# Nanobody substitutions against a Microbacterium toxin

The target was a toxin from Microbacterium, possibly a single domain of it.

Target sequence: MIVRGSALKHGVREEDGVNAATWPALALSLDDDNPGRQLRLGFDTSGRLLELIVLVWDDGTEELIHAMRARPQYVRLLG

Starting nanobody (numbered sequentially, not by an antibody scheme): QVQLQESGGGLVQAGGSLRLSCATSTHSFNNYIIAWFRQAPGKEREFVAVLNLATGGTDYANSVKNRFTISRDNAKNTVYLQMNSLKPEDTAVYYCAALDQSKGYTIGTTRLNWGQGTQVTVSS

All structures and binding effects described here were computed, not measured.

## Trial 1: Thr58 to Ser, Asp59 to Trp, Gln101 to Leu, Tyr105 to Phe

In the nanobody's CDR2, Thr58 made a backbone hydrogen bond with target Ser46, while Asp59 lay against target Arg48 and formed a salt bridge with Arg69. In CDR3, Gln101 grazed target Trp23, and Tyr105 rested on target Pro24 and Ala27 and hydrogen-bonded to Arg40.

The set was predicted to impair binding severely, and the starting design was kept. No reliable pose emerged. Losing the aspartate's charge and the tyrosine's hydroxyl may have hurt, but the four effects could not be separated.

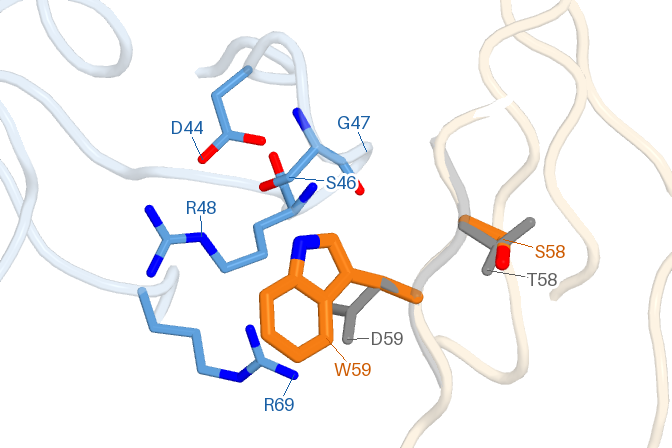
Asp59 to Trp and Thr58 to Ser, overlaid on the earlier pose near target Ser46, Arg48 and Arg69, with old side chains gray, new ones orange and target residues blue. The close-ups each come from a single predicted structure, whose polar contacts are dashed; a bond that most other predictions lack is treated as absent in the text.

## Trial 2: Thr110 to Ser

Thr110 in CDR3 sat against Leu78, in the target's C-terminal helix, and hydrogen-bonded to its backbone.

This substitution was computed to be favorable and was carried forward. Serine kept both interactions, although framework Trp114 lost contact with target Gly79. Dropping a methyl group may have eased a tight fit, but the contacts showed no clear reason for the gain.

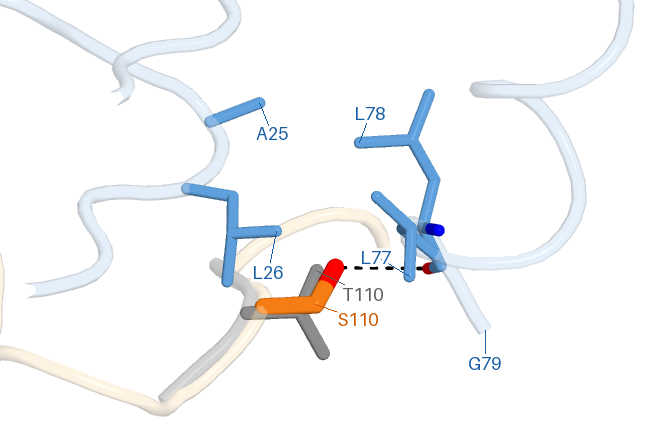
Thr110 to Ser near target Leu26, Leu77, Leu78 and Gly79.

## Trial 3: Ser102 to Leu

Ser102 in CDR3 only brushed Trp23, in a target loop.

Predicted binding was essentially unchanged, so serine stayed. Leucine also made only glancing contact with the ring, which may explain why the extra hydrophobic surface earned nothing. Nanobody Trp114 regained its contact with target Gly79.

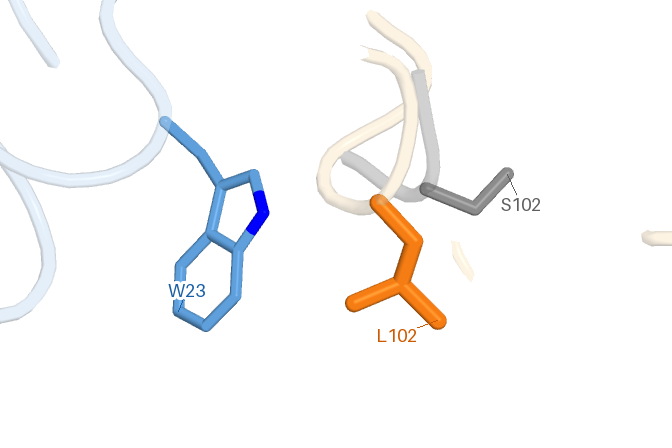
Ser102 to Leu beside target Trp23.

## Trial 4: Ile33 to Asn, Leu99 to Gln, Ile107 to Phe, Ser110 to Lys

Ile33 in CDR1 and Leu99 in CDR3 both packed against target Phe43, with Leu99 also reaching Ala25. Ile107 covered target Ala27 and Leu28, and Ser110 held target Leu78.

The combination was computed to be strongly unfavorable and was discarded. It could not be placed on the target with confidence. Polar amides are plausibly poor partners for Phe43, though the larger residues at 107 and 110 could also have been responsible.

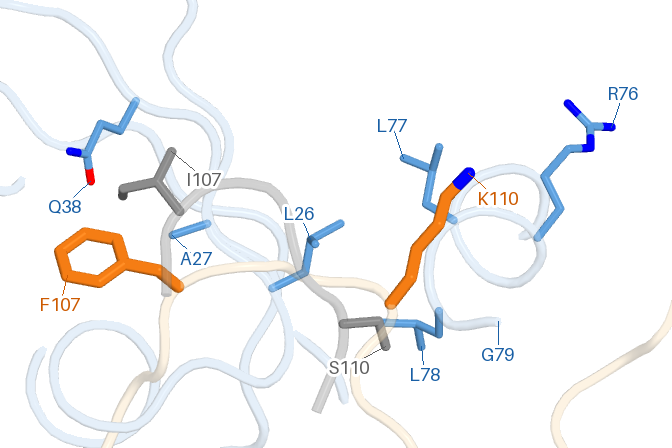
Ser110 to Lys and Ile107 to Phe, overlaid on the earlier pose near target Leu26, Ala27 and Leu78.

## Trial 5: Gly57 to Lys, Asp59 to Glu, Tyr105 to His, Arg111 to Gln

Gly57 in CDR2 skimmed target Thr45 and Ser46. Asp59 paired with target Arg69, and Tyr105 with target Arg40. Arg111 in CDR3 hydrogen-bonded to the backbone of target Pro24 and Ala25.

These changes were predicted to impair binding greatly, leaving the best design so far in place. The binding geometry was uncertain. Glutamate preserves charge but changes reach, and histidine and glutamine are shorter than the residues they replaced, so several polar contacts may have slipped.

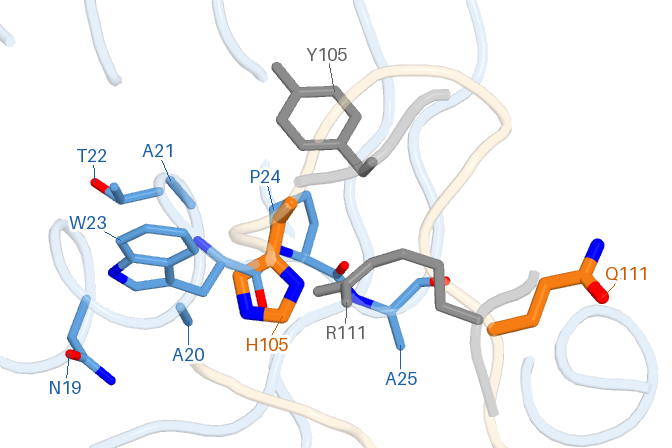
Tyr105 to His and Arg111 to Gln, overlaid on the earlier pose near target Trp23, Pro24 and Ala25.

## Trial 6: Val50 to Thr, Gly108 to Tyr, Ser110 to Ile, Leu112 to Tyr

Val50 in CDR2 contacted target Phe43 and Gly47. In CDR3, Gly108 made a backbone hydrogen bond with Ala27 on a target strand, while Ser110 and Leu112 leaned on target Leu78.

The variant was computed to be highly unfavorable and was dropped, with no dependable pose. Three larger side chains in one short stretch of CDR3 may have crowded the interface.

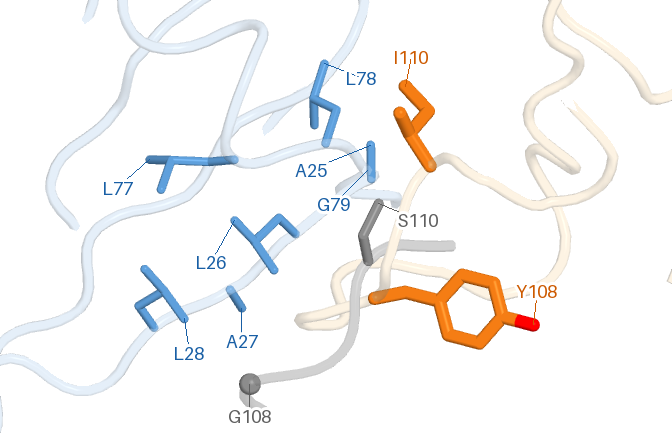
Ser110 to Ile and Gly108 to Tyr, overlaid on the earlier pose near target Ala27, Leu28 and Leu78.

## Trial 7: Asn52 to Val, Leu99 to Met, Gln101 to Arg, Ser102 to Leu

Asn52 in CDR2 hydrogen-bonded to the backbone of target Asp44, and Leu99 packed against target Ala25 and Phe43. Gln101 lightly touched target Asn19 and Trp23, and Ser102 grazed the same tryptophan.

Together, the substitutions were predicted to improve binding, and all four entered the best design so far. Val52 gave up the hydrogen bond and merely brushed target Asp44, Thr45 and Gly47. Met99 kept leucine's partners, and Arg101 remained peripheral. Leu102 now packed against target Trp23, and nanobody Trp114 again met target Gly79.

Better hydrophobic contact with Trp23 may have contributed. However, Ser102 to Leu alone had been neutral, so no single substitution could take the credit.

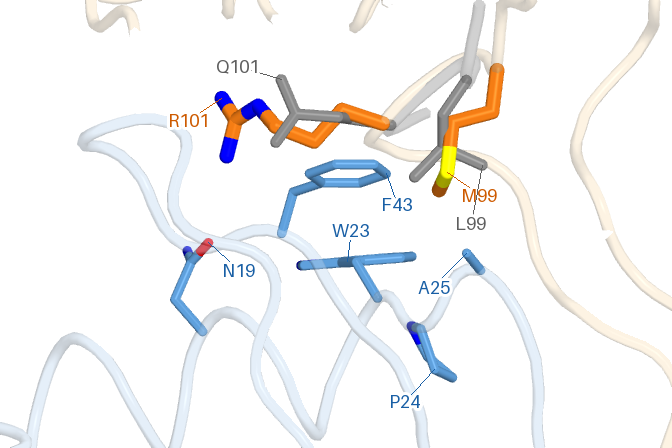
Leu99 to Met and Gln101 to Arg near target Asn19, Trp23, Ala25 and Phe43.

## Trial 8: Ile33 to Asp, Asp59 to Tyr, Ile107 to Lys, Gly108 to Ser

Ile33 rested on target Phe43, and Asp59 sat by target Arg48 and Arg69. Ile107 and Gly108 engaged the target strand at Ala27.

This set was predicted to impair binding sharply and was not kept. No convincing complex formed in the model. Likely liabilities included putting charges at two hydrophobic contacts and removing the charge from a salt bridge.

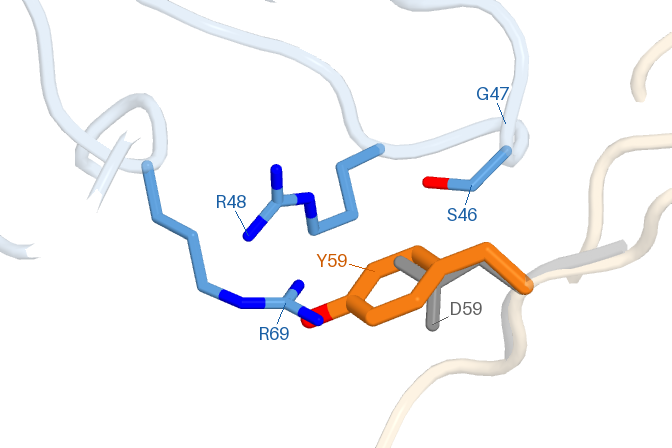
Asp59 to Tyr, overlaid on the earlier pose near target Arg48 and Arg69.

## Trial 9: Leu102 to Phe, Tyr105 to Trp, Gly108 to Tyr, Leu112 to Ile

These CDR3 residues contacted target Trp23, Pro24 with Ala27 and Arg40, the Ala27 backbone, and Leu78, respectively.

The result was computed to be very unfavorable, and the variant was set aside without a trustworthy pose. The added aromatic bulk may have been more than the loop could fit against the target.

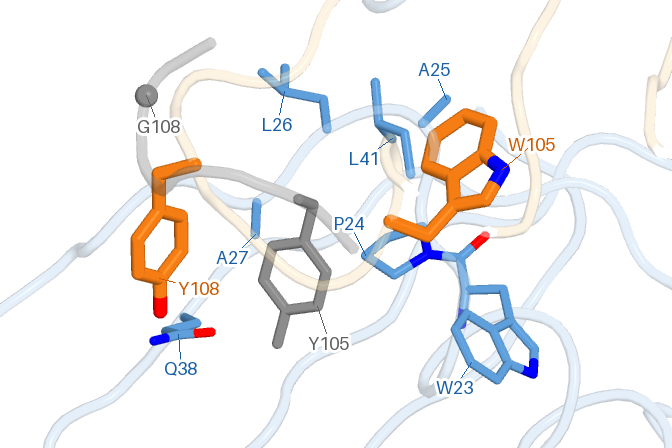
Tyr105 to Trp and Gly108 to Tyr, overlaid on the earlier pose near target Pro24, Leu26 and Ala27.

## Trial 10: Tyr105 to Trp

Tyr105 combined ring packing on target Pro24 and Ala27 with a hydrogen bond to target Arg40.

Even alone, tryptophan was predicted to impair binding severely, so tyrosine stayed. The pose became unreliable. Tryptophan is wider and lacks the hydroxyl, suggesting that this site needed tyrosine's particular shape and polar tip.

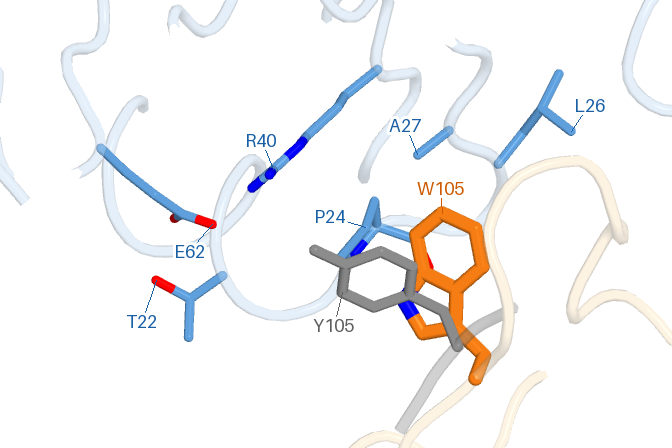
Tyr105 to Trp near target Pro24, Ala27, Arg40 and Glu62.

## Trial 11: Arg101 to Leu

Arg101 made only slight contact with target Asn19 and Trp23.

Leucine was computed to be strongly unfavorable and was rejected. It gave no credible pose, a loss that such light contacts did not explain. Both glutamine and arginine had supported a modelled complex, so the position may prefer a long polar side chain, perhaps for the sake of CDR3's conformation.

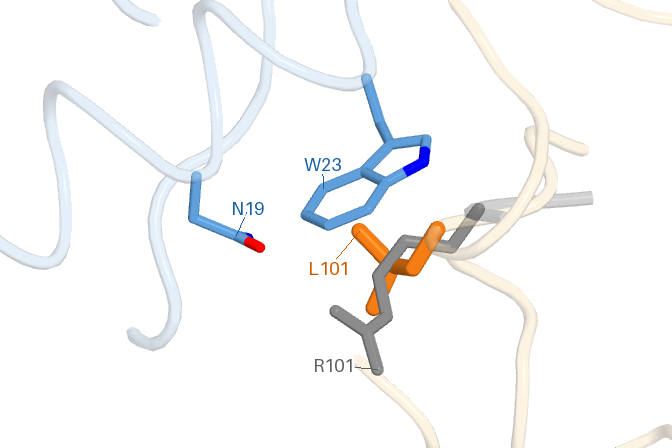
Arg101 to Leu near target Asn19 and Trp23.

## Trial 12: Val50 to Leu, Tyr105 to Phe, Gly108 to Asn, Ser110 to Ala

Val50 lay against target Phe43 and Gly47. Tyr105, Gly108 and Ser110 hydrogen-bonded to target Arg40, Ala27 and Leu78, respectively.

Predicted binding was badly impaired, and none of the substitutions was retained. The placement was uncertain. These modest-looking changes removed two hydroxyls and put a side chain on the glycine, any of which might have mattered.

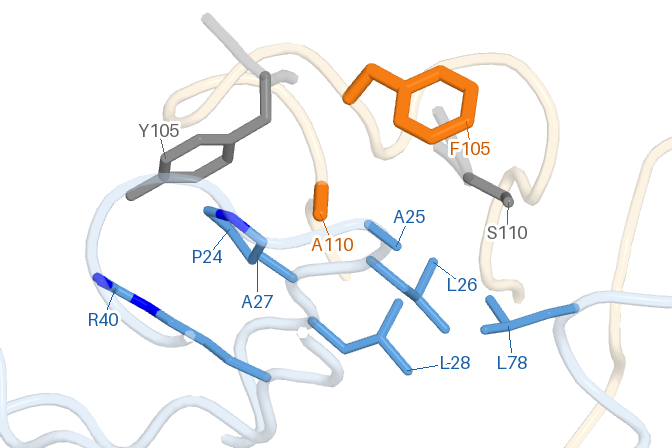
Tyr105 to Phe and Ser110 to Ala near target Pro24, Ala27, Arg40 and Leu78.

## Trial 13: Asp59 to Glu, Gly104 to Asp, Tyr105 to Met, Gly108 to Ser

Gly104 in CDR3 had no stable target contact. Asp59 and Tyr105 engaged target Arg69 and Arg40, and Gly108 paired with the backbone of target Ala27.

The group was computed to be deeply unfavorable and was abandoned. No pose was well supported. Methionine offers neither ring nor hydroxyl, and replacing two glycines may have restricted the loop's shape.

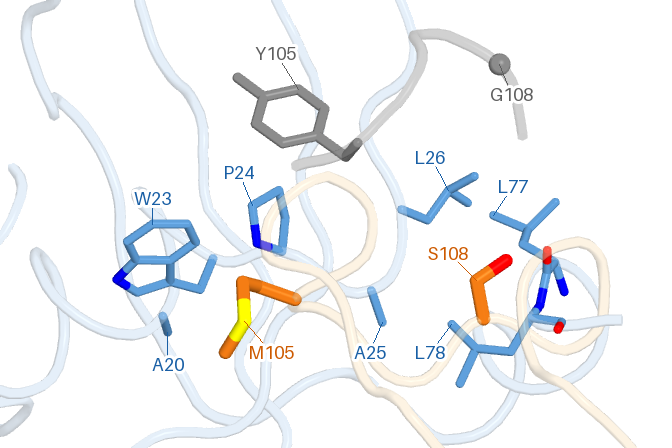
Tyr105 to Met and Gly108 to Ser, overlaid on the earlier pose near target Pro24, Ala25 and Leu26.

## Trial 14: Gly108 to Leu

Gly108 met the target strand through its backbone hydrogen bond with Ala27.

This lone substitution was predicted to impair binding drastically, and glycine was kept. The model found no reliable placement. Close backbone pairing may leave no room for a side chain, or may require angles that glycine adopts most easily. Either would fit the earlier variants carrying Tyr, Ser or Asn here.

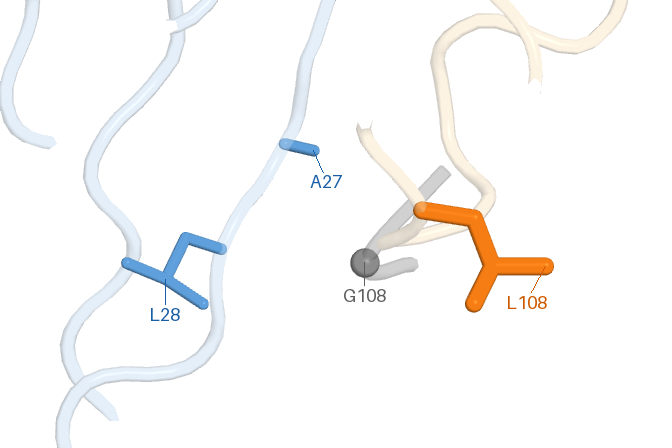
Gly108 to Leu beside target Ala27 and Leu28.

## Trial 15: Met99 to Lys, Arg101 to Gln, Leu102 to Ser, Ile107 to Pro

Met99 packed against target Ala25 and Phe43, Arg101 and Leu102 bordered target Trp23, and Ile107 covered target Ala27 and Leu28.

The changes were computed to be highly unfavorable and were not adopted. The pose was unresolved. Gln101 and Ser102 had been tolerated earlier, so suspicion fell more on a charge beside target Phe43 and a rigid proline next to nanobody Gly108.

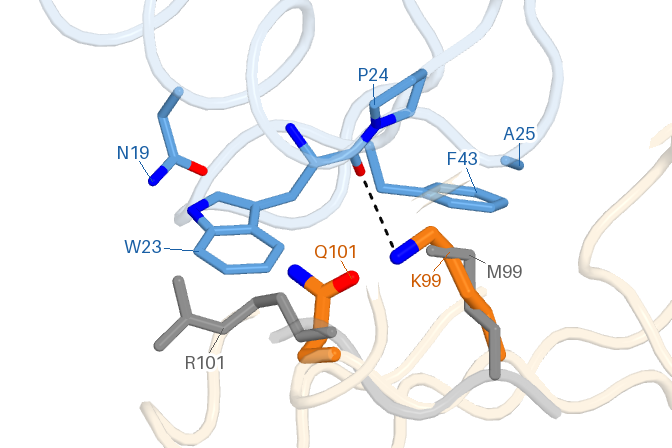
Met99 to Lys and Arg101 to Gln near target Trp23, Ala25 and Phe43.

## Trial 16: Ile33 to Val, Thr58 to Phe, Arg101 to Gln, Gly108 to Asn

Ile33 contacted target Phe43, and Arg101 skirted target Asn19 and Trp23. Thr58 and Gly108 made backbone hydrogen bonds with target Ser46 and Ala27.

A large impairment of binding was predicted, so the best design so far stood. There was no dependable pose. Given trial 14, losing Gly108 could have been enough, although the other substitutions were not cleared.

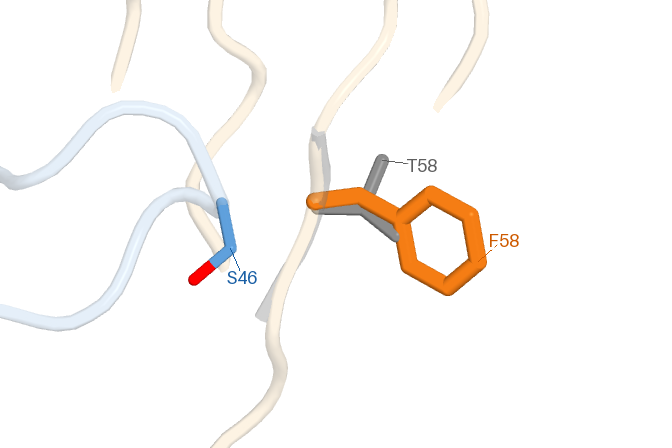
Thr58 to Phe, overlaid on the earlier pose beside target Ser46.

## Trial 17: Ser110 to Phe

Ser110 nestled against target Leu78 and hydrogen-bonded to its backbone.

Phenylalanine was computed to be strongly unfavorable, and serine remained. The ring packed against target Leu26, Leu77 and Leu78, but the hydrogen bond disappeared. Extra hydrophobic contact apparently could not make up for the lost bond or the added bulk, consistent with serine outperforming threonine.

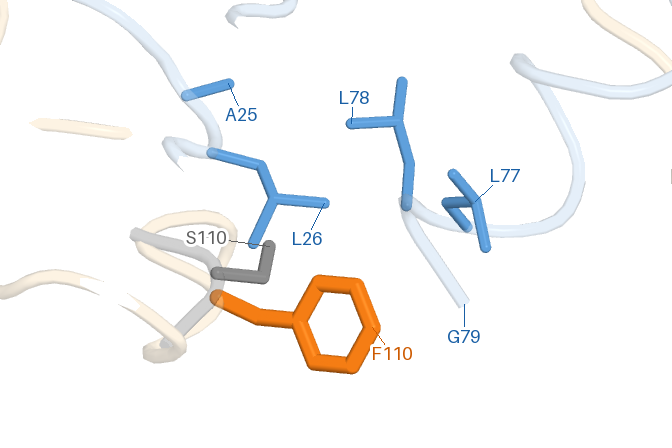
Ser110 to Phe near target Leu26, Leu77 and Leu78.

## Trial 18: Thr109 to Arg

Thr109 in CDR3 lightly touched target Ala25 and Leu26.

Predicted binding stayed about level, and threonine was retained. Arginine made the same faint contacts, while nanobody Ile107 lost its packing on target Leu28. The side chain probably had room to point away from the interface.

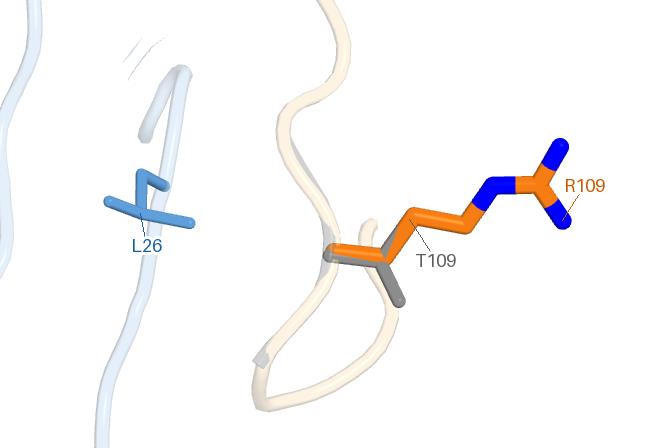
Thr109 to Arg beside target Leu26.

## The resulting design

The overall best was the trial 7 design, carrying Asn52 to Val, Leu99 to Met, Gln101 to Arg, Ser102 to Leu and Thr110 to Ser. It was predicted to improve binding greatly over the start, though its modelled interface was only moderately certain.

Final sequence: QVQLQESGGGLVQAGGSLRLSCATSTHSFNNYIIAWFRQAPGKEREFVAVLVLATGGTDYANSVKNRFTISRDNAKNTVYLQMNSLKPEDTAVYYCAAMDRLKGYTIGTSRLNWGQGTQVTVSS

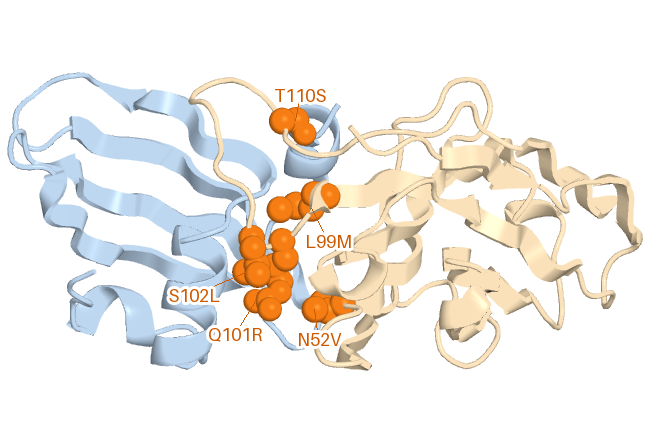
The final complex, with the target pale blue, the nanobody pale orange and side chains that differ from the start as orange spheres.

## What this target wants from a binder

The predictions favored a CDR3 fitted closely along target Pro24 to Leu28 and against Leu78. Single substitutions gave the clearest support for tyrosine at nanobody position 105, glycine at 108, a small hydroxyl side chain at 110 and a polar residue, here arginine, at 101. Position 109 tolerated a much larger side chain.

The remaining preferences rested on modelled contacts and grouped substitutions. Hydrophobic nanobody residues at 33, 50 and 99 surrounded target Phe43, Leu102 met target Trp23, and Ile107 covered target Ala27 and Leu28. Nanobody Phe37, Leu112 and Trp114 packed against target Leu78. Polar anchoring came from nanobody Asp59 pairing with target Arg69, and from Thr55, Thr58 and Arg111 bonding to the target backbone.

The predictions argued against added bulk at nanobody positions 105, 108 and 110, and against leucine at 101. More tentatively, they disfavored polar or charged residues facing target Phe43 and the loss of nanobody Asp59.